How can a small protein fit a surface where nonpolar side chains, charges and backbone groups lie side by side? The site on this target, an SHSP domain-containing protein from unclassified Elusimicrobiota, mixes all three across a helix, loops and a strand. The binder is a helical minibinder of 67 residues. All structures and outcomes here are computed predictions, untested by experiment.

Target sequence: MRDNIYNTLDTFLEGRRPQSDTDYAAEWIPEADVAEDKDGFTVYVALPGVKREAIETEIKENILIISGRKALSPEVQKLLVRQEITTGRFYRAFKIGVQVRSSAVRASLKDGVLEVRLPKSEEAKPNKILIS

Starting binder: GLYEEMDRFEATLPPEGREVFQEVRRRMSAFYERELAAAGPAGRRSVDVYMLSVHRVQQWEILQMLR

The two are predicted to dock like this:
């Protein structure tokens, strides 16, 4: 248990640490909820005003990464007199506690919420043991 | 910031969770200070955002351990 926590931490601190690359310069963290049922997980990420093509999703070693850029049109930017909604690059990560079928992961964007469905692999689901 | 969020989270933990989080905090703090030094003032926001997202992953994992 503790080793898993430290291994996950090392992944983020040694494998994907930020560099001086401006393309990875995240400026905000989207809010999100995670739900679980017997067959998998669903992640809901609040991305109001973000276009589908501006969102990147990646899953590696049971880590789901949601990143991208929220931009206003130059026309709107010129007219702003007050801006409270954060724009710019975003980054959010989740560690999924069981093995998922990465080939079956699906994402859809609806009403400004990215919904990511992560089905558990068959090894990760509870099994009934039949006694013969 | 990161340290304030870590302080709030640590305060909610029972002894077993606090022991694990103190080691997580030590490693995260060491990395954070190193990255801030390398990034300079212009990179601070990006380092802060990344470290906060990592902290939220570690929060979740510790809470799952305590279930």
């Amino acid at each position: 248990m503790r080793d898993n926590i430290y291994n996950t931490l090392d992944t983020f601190l040694e494998g994907r640490r930020p560099q001086s690359d401006t393309d990875y310069a995240a400026e905000w963290i989207p809010e999100a909820d995670v739900a679980e049922d017997k067959d998998g997980f669903t992640v809901y990420v609040a991305l109001p005003g973000v276009k589908r093509e501006a969102i990147e999703t990646e899953i590696k070693e049971n880590i789901l990464i949601i990143s991208g850029r929220k931009a206003l049109s130059p026309e709107v930017q010129k007219l702003l007199v007050r801006q409270e909604i954060t724009t710019g690059r975003f980054y959010r990560a989740f560690k999924i506690g069981v093995q998922v079928r990465s080939s079956a992961v699906r994402a859809s964007l609806k009403d400004g919420v990215l919904e990511v469905r992560l089905p558990k692999s068959e090894e990760a689901k509870p099994n009934k043991i039949l006694i013969s | 910031g990161l340290y304030e969020e870590m302080d709030r989270f640590e305060a909610t933990l029972p002894p077993e969770g606090r022991e694990v989080f103190q080691e997580v905090r030590r490693r995260m703090s060491a990395f954070y200070e190193r990255e801030l030094a390398a990034a300079g003032p212009a990179g601070r926001r990006s380092v802060d955002v990344y470290m906060l997202s990592v902290h939220r992953v570690q929060q979740w994992e510790i809470l799952q351990m305590l279930r």

Every mutation is in the binder, and each variant is compared with the baseline, the best design so far.

Q: Would E35M disrupt binding to the target?

A: No, predicted binding looks undisturbed, and the baseline stays. On binder helix 2, E35 forms a salt bridge with target R17, whereas methionine only grazes R17 and P18. That charge pair seems dispensable here.

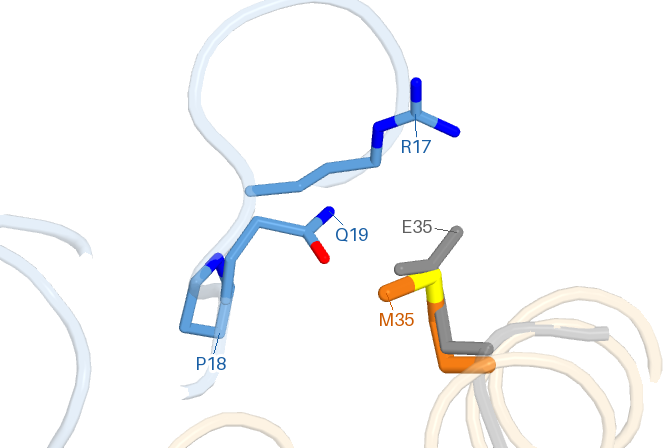
E35M near target R17, P18 and Q19, with the old side chain gray, the new one orange and target residues blue. These views use one predicted model apiece and draw its polar contacts as dashes; only those that persist from model to model count as bonds in the text.

Q: What happens to binding if we go with Q58M?

A: It is predicted to improve, making this the baseline. On binder helix 3, glutamine rests against target L9, while methionine reaches both I5 and L9. A flexible nonpolar chain probably suits these greasy residues better than an amide.

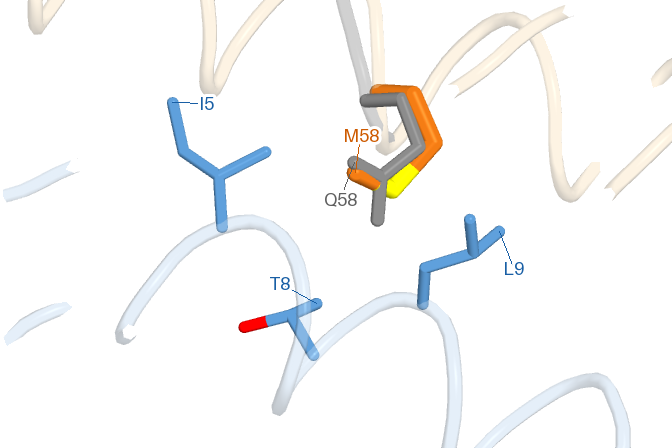
Q58M with target I5, T8 and L9.

Q: Assuming the F31I variant were built, would it beat the baseline at binding the target?

A: Probably not; it is predicted to fall short. The ring on binder helix 2 spans target L13 and R17, but isoleucine keeps only L13. It likely lacks the reach to cover the loop.

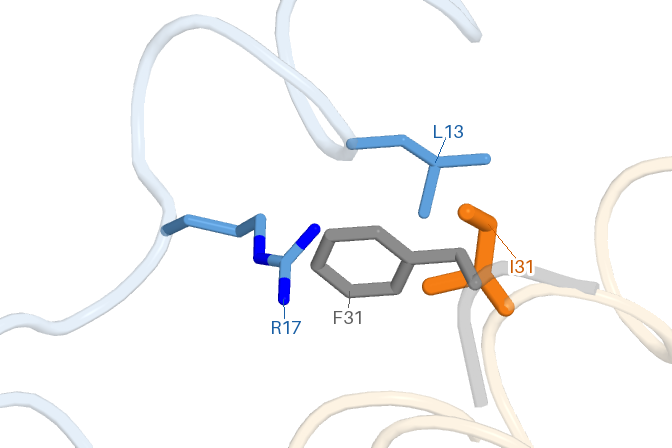
F31I with target L13 and R17.

Q: What would you expect if V24I were applied to the binder?

A: Expect roughly unchanged binding, so the baseline stands. Isoleucine on helix 2 adds target I5 to valine's contacts with Y6 and L9. Binder V20 loses I5, however, so the contact may simply change hands.

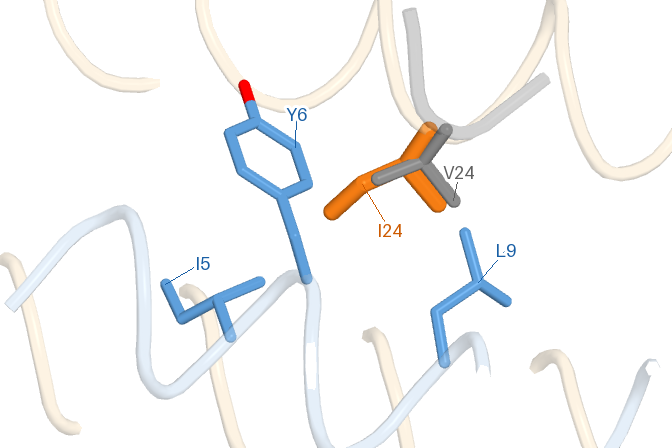
V24I with target I5, Y6 and L9.

Q: Would V54F disrupt binding?

A: Yes, modelled binding weakens. Valine on helix 3 touches target F12, and phenylalanine adds L9 and L13. Yet binder V20, V24 and R27 all lose target Y6, suggesting that the bulky ring nudges helix 2 out of place.

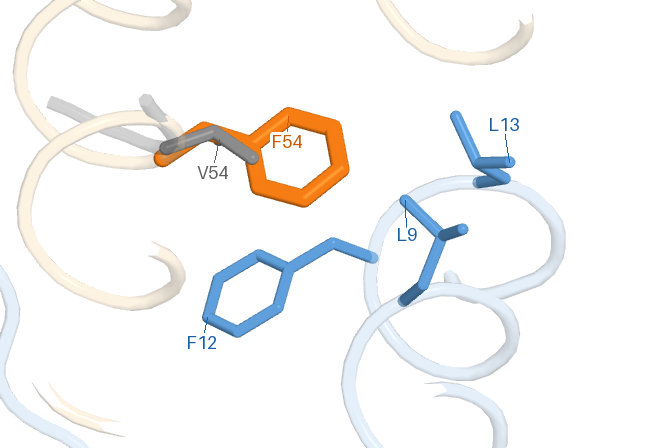
V54F with target L9, F12 and L13.

Q: What happens to binding with R45V/V49D?

A: It is predicted to get much weaker. On binder helix 3, R45 hydrogen-bonds to the backbone of target E27, and V49 nestles against the target loop from A26 to I29. V45 makes no lasting contact, and D49 only brushes A26 and E27. An acid probably suits this partly nonpolar patch poorly, but either mutation could be responsible.

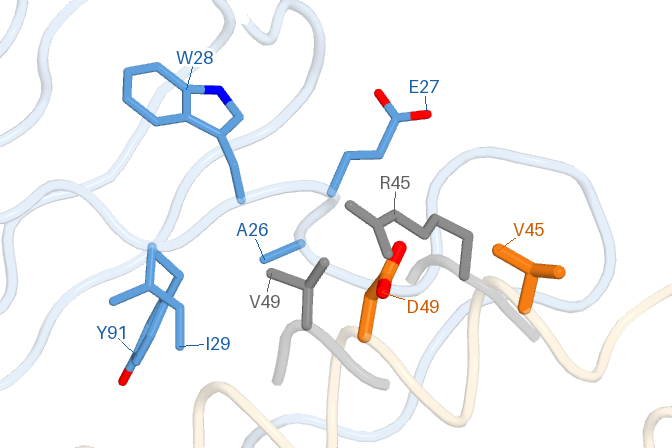
R45V/V49D with target A26, E27, W28, I29 and Y91.

Q: If S53N were built, would it beat the baseline?

A: Most likely, yes, by prediction, and it becomes the baseline. Serine on helix 3 touches target Y91 and hydrogen-bonds to the backbone of A93. Asparagine keeps both, adding contact with I29 and a hydrogen bond to the Y91 backbone. Its amide, both donor and acceptor, seems well matched to this strand.

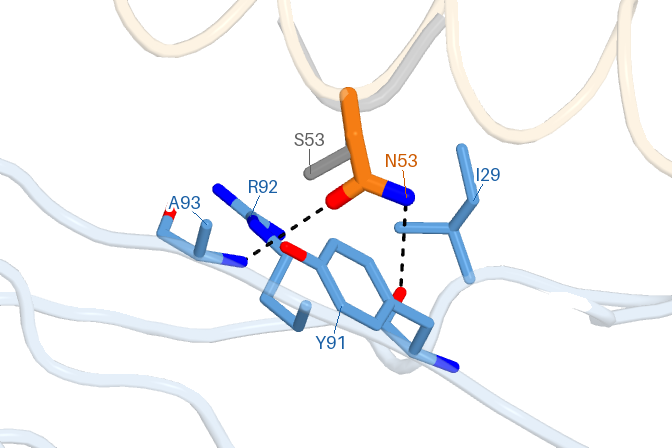
S53N with target I29, Y91, R92 and A93.

Q: What would you expect from R27W?

A: Expect far weaker binding. Arginine on binder helix 2 lies against target Y6 and L9 and pairs with D10. Tryptophan touches all three plus L13, but forms no salt bridge, and binder V24 loses target Y6. Lost charge and added rigid bulk may both contribute.

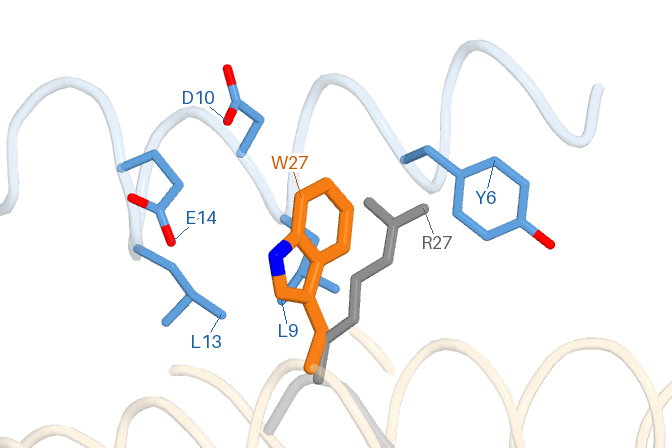
R27W with target Y6, L9, D10 and L13.

Q: Would S46Y disrupt binding?

A: No, it enhances predicted binding and is carried forward. Serine on helix 3 scarcely reaches the target loop, while tyrosine lies against its Q19, A25, A26 and E27. The broad ring plausibly covers surface that was going unused.

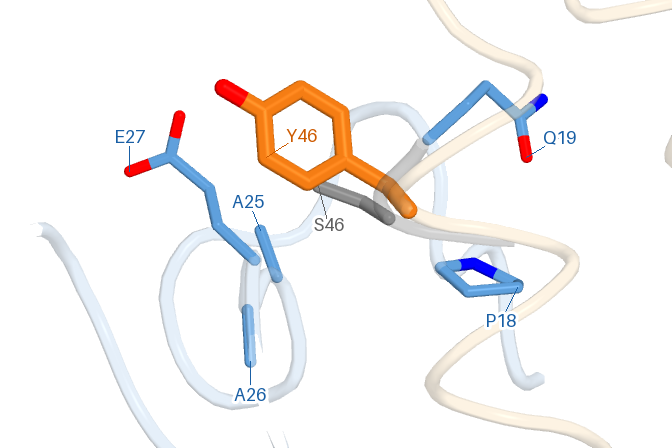
S46Y with target Q19, A25, A26 and E27.

Q: What happens to binding if we go with Y46S/R56E?

A: Computed binding gets much weaker. Serine gives up most of the ring's packing, keeping target A25 and hydrogen-bonding to the A26 backbone. Further along helix 3, R56 touches target I29 and sits near the like charge of R92; glutamate loses I29 but pairs with R92. The salt bridge does not rescue the variant, and since tyrosine alone helped, its removal probably explains some of the drop.

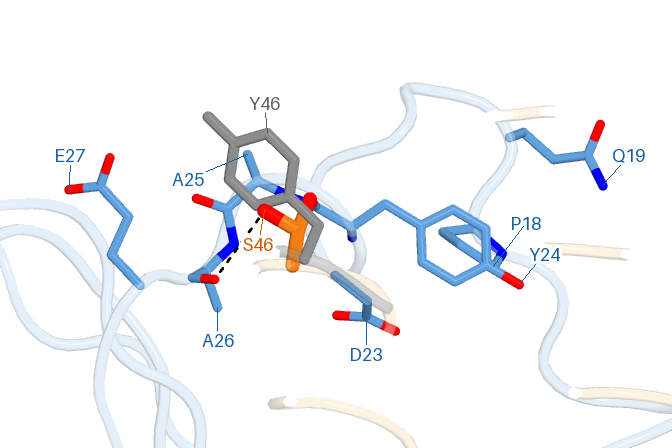
Y46S with target Q19, A25, A26 and E27.

Q: Assuming Y50W/E61N were built, would it beat the baseline?

A: Probably not; its predicted binding is weaker. Y50 on helix 3 sits among target F12, R16, P18, Y24 and Y91, hydrogen-bonding to R16 and the F12 backbone. Tryptophan merely skims F12 and L13. N61 retains glutamate's contact with target K95 and adds a backbone hydrogen bond. Position 50 is the likelier cause, though it is not isolated.

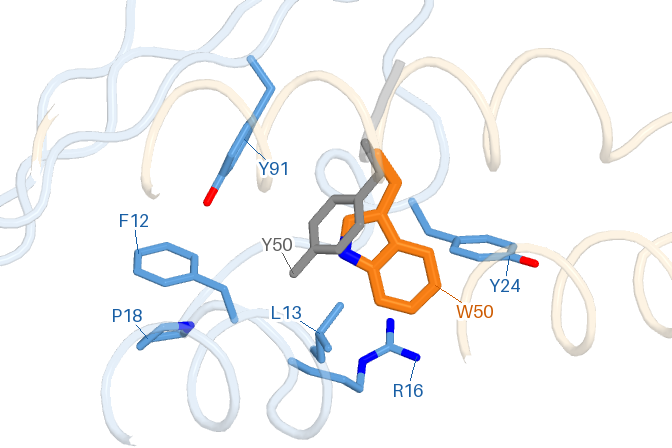
Y50W with target F12, L13, R16, P18, Y24 and Y91.

Q: What would you expect if E4A/R56L were applied?

A: Expect stronger binding, probably; both mutations join the baseline. Position 4, on binder helix 1, has no stable target contact before or after. L56 keeps arginine's contact with target I29 without placing a positive charge near R92. Relieved repulsion is a plausible reason, but neither mutation is tried alone.

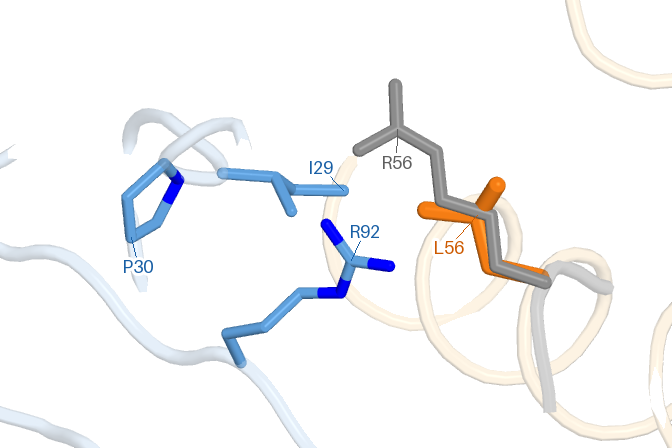
R56L with target I29, P30 and R92.

Q: Would E16A/Y50W disrupt binding?

A: Yes, predicted binding drops sharply. Position 16 on binder helix 2 hardly touches target R2 either way. W50 keeps the hydrogen bond to the target F12 backbone and packs against L13, R16, R17 and P18, but loses Y24 and the hydrogen bond to R16. Both tryptophan variants fall behind, which points to position 50 without proving it.

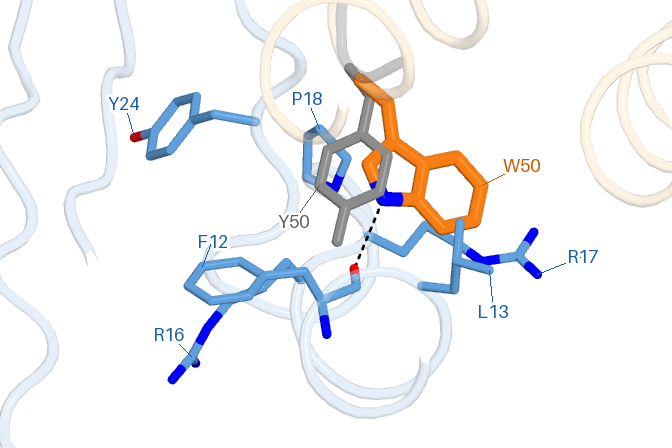
Y50W with target F12, L13, R16, R17, P18 and Y24.

Q: What happens to binding with N53E?

A: It is predicted to weaken greatly. Glutamate gains a salt bridge with target R92 and still bonds to the A93 backbone, but loses I29 and the Y91 hydrogen bond. A carboxylate cannot donate a hydrogen bond as an amide can, which may matter more than the charge pair.

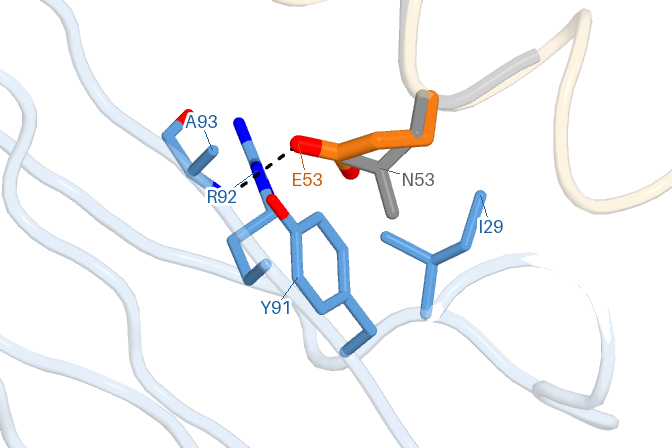
N53E with target I29, Y91, R92 and A93.

Q: If N53V were built, would it beat the baseline?

A: Probably not; it is predicted to fall far short. Valine preserves the packing against target I29 and Y91 but loses the backbone hydrogen bonds to Y91 and A93. This supports the idea that asparagine's value lies in its amide.

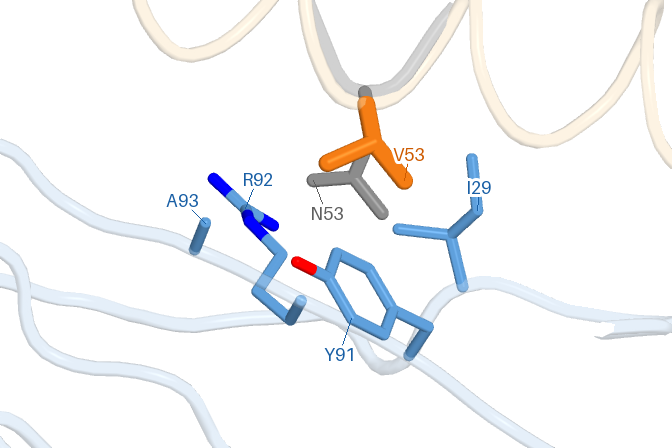
N53V with target I29, Y91, R92 and A93.

Q: What would you expect from Y46P?

A: Expect much weaker binding. Tyrosine covers target S20, A25, A26 and E27, while the proline variant cannot be placed reliably, leaving its contacts unknown. Proline removes the aromatic ring and may also distort helix 3.

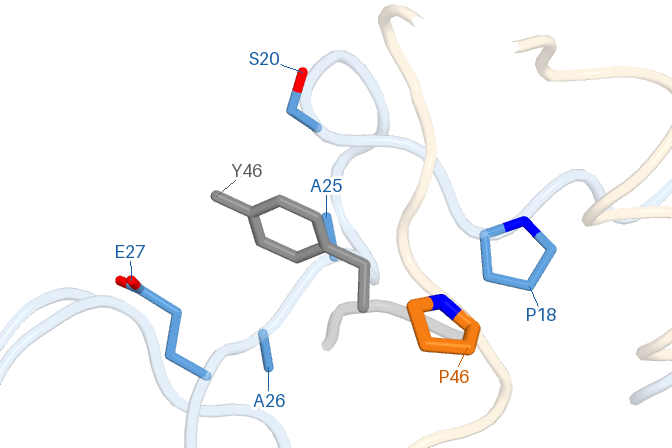
Y46P laid onto the earlier design's pose, with target S20, A25, A26 and E27.

Q: Would Y50H disrupt binding?

A: Yes, modelled binding is far weaker. Histidine touches target L13 and R16 and hydrogen-bonds to their backbones, but abandons tyrosine's contacts with F12, P18 and Y24. Since larger and smaller rings both fare poorly, tyrosine's shape and hydroxyl probably fit this spot specifically.

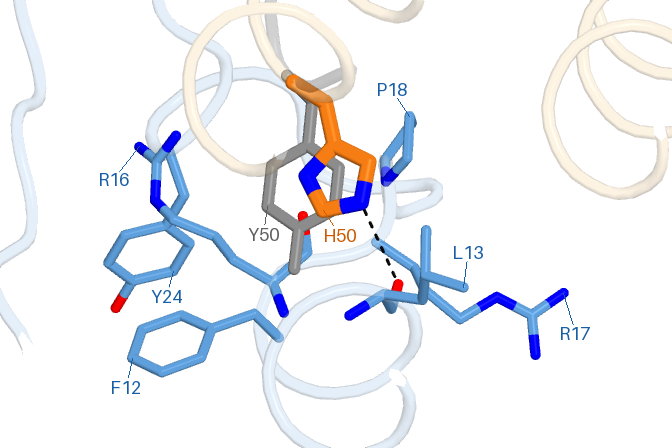
Y50H with target F12, L13, R16, P18 and Y24.

Q: What happens to binding if we go with R34Y?

A: Predicted binding gets much weaker, and the baseline stays. R34 on helix 2 sits near the like charge of target R17, and tyrosine makes no lasting target contact. Binder E35, Y46 and V47 lose some loop packing, but the contacts do not clearly explain so large a drop.

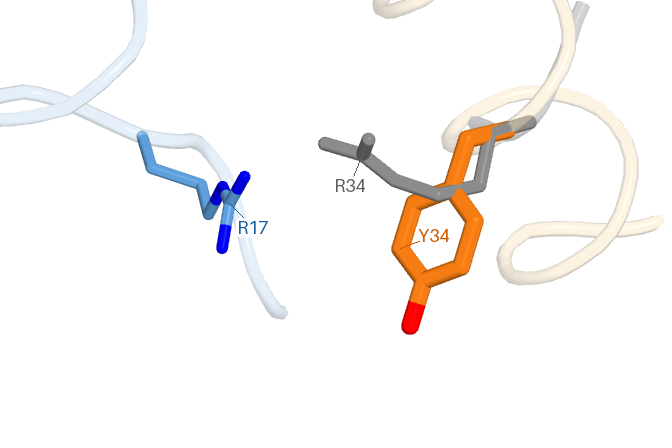
R34Y with target R17.

The best design overall carries E4A/S46Y/S53N/R56L/Q58M. It is predicted to bind far better than the starting binder, with a confidently modelled interface.

Final binder: GLYAEMDRFEATLPPEGREVFQEVRRRMSAFYERELAAAGPAGRRYVDVYMLNVHLVMQWEILQMLR

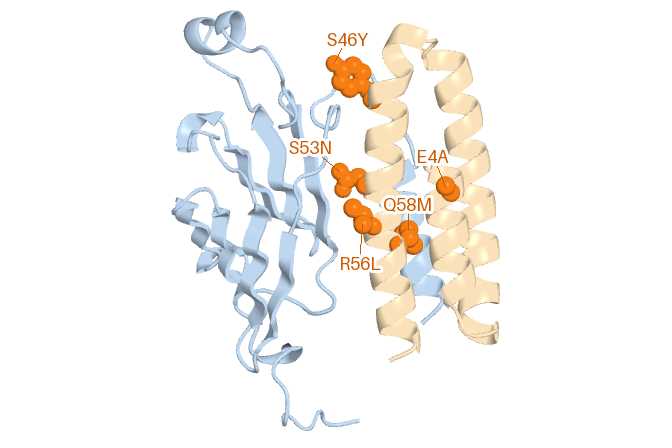
The final complex, with the target pale blue, the binder pale orange and side chains that differ from the start as orange spheres.

Against the target's helix, the predictions favor nonpolar packing without excess bulk: binder M58 on target I5 and L9, binder V54 on F12, and valine or isoleucine at 24, with arginine preferred to tryptophan at 27. Along the target's loops they favor aromatic binder residues F31, Y46 and Y50, together with R45 and V49. At the target's strand they favor binder N53, whose amide bonds to the Y91 and A93 backbone, and, less certainly, an uncharged leucine at 56.

They disfavor replacing Y50 or N53, proline at 46, isoleucine at 31, phenylalanine at 54, tyrosine at 34 and the R45V/V49D pair. Neither extra contacts nor a new salt bridge to target R92 is enough to improve predicted binding when existing packing and hydrogen bonds are the price.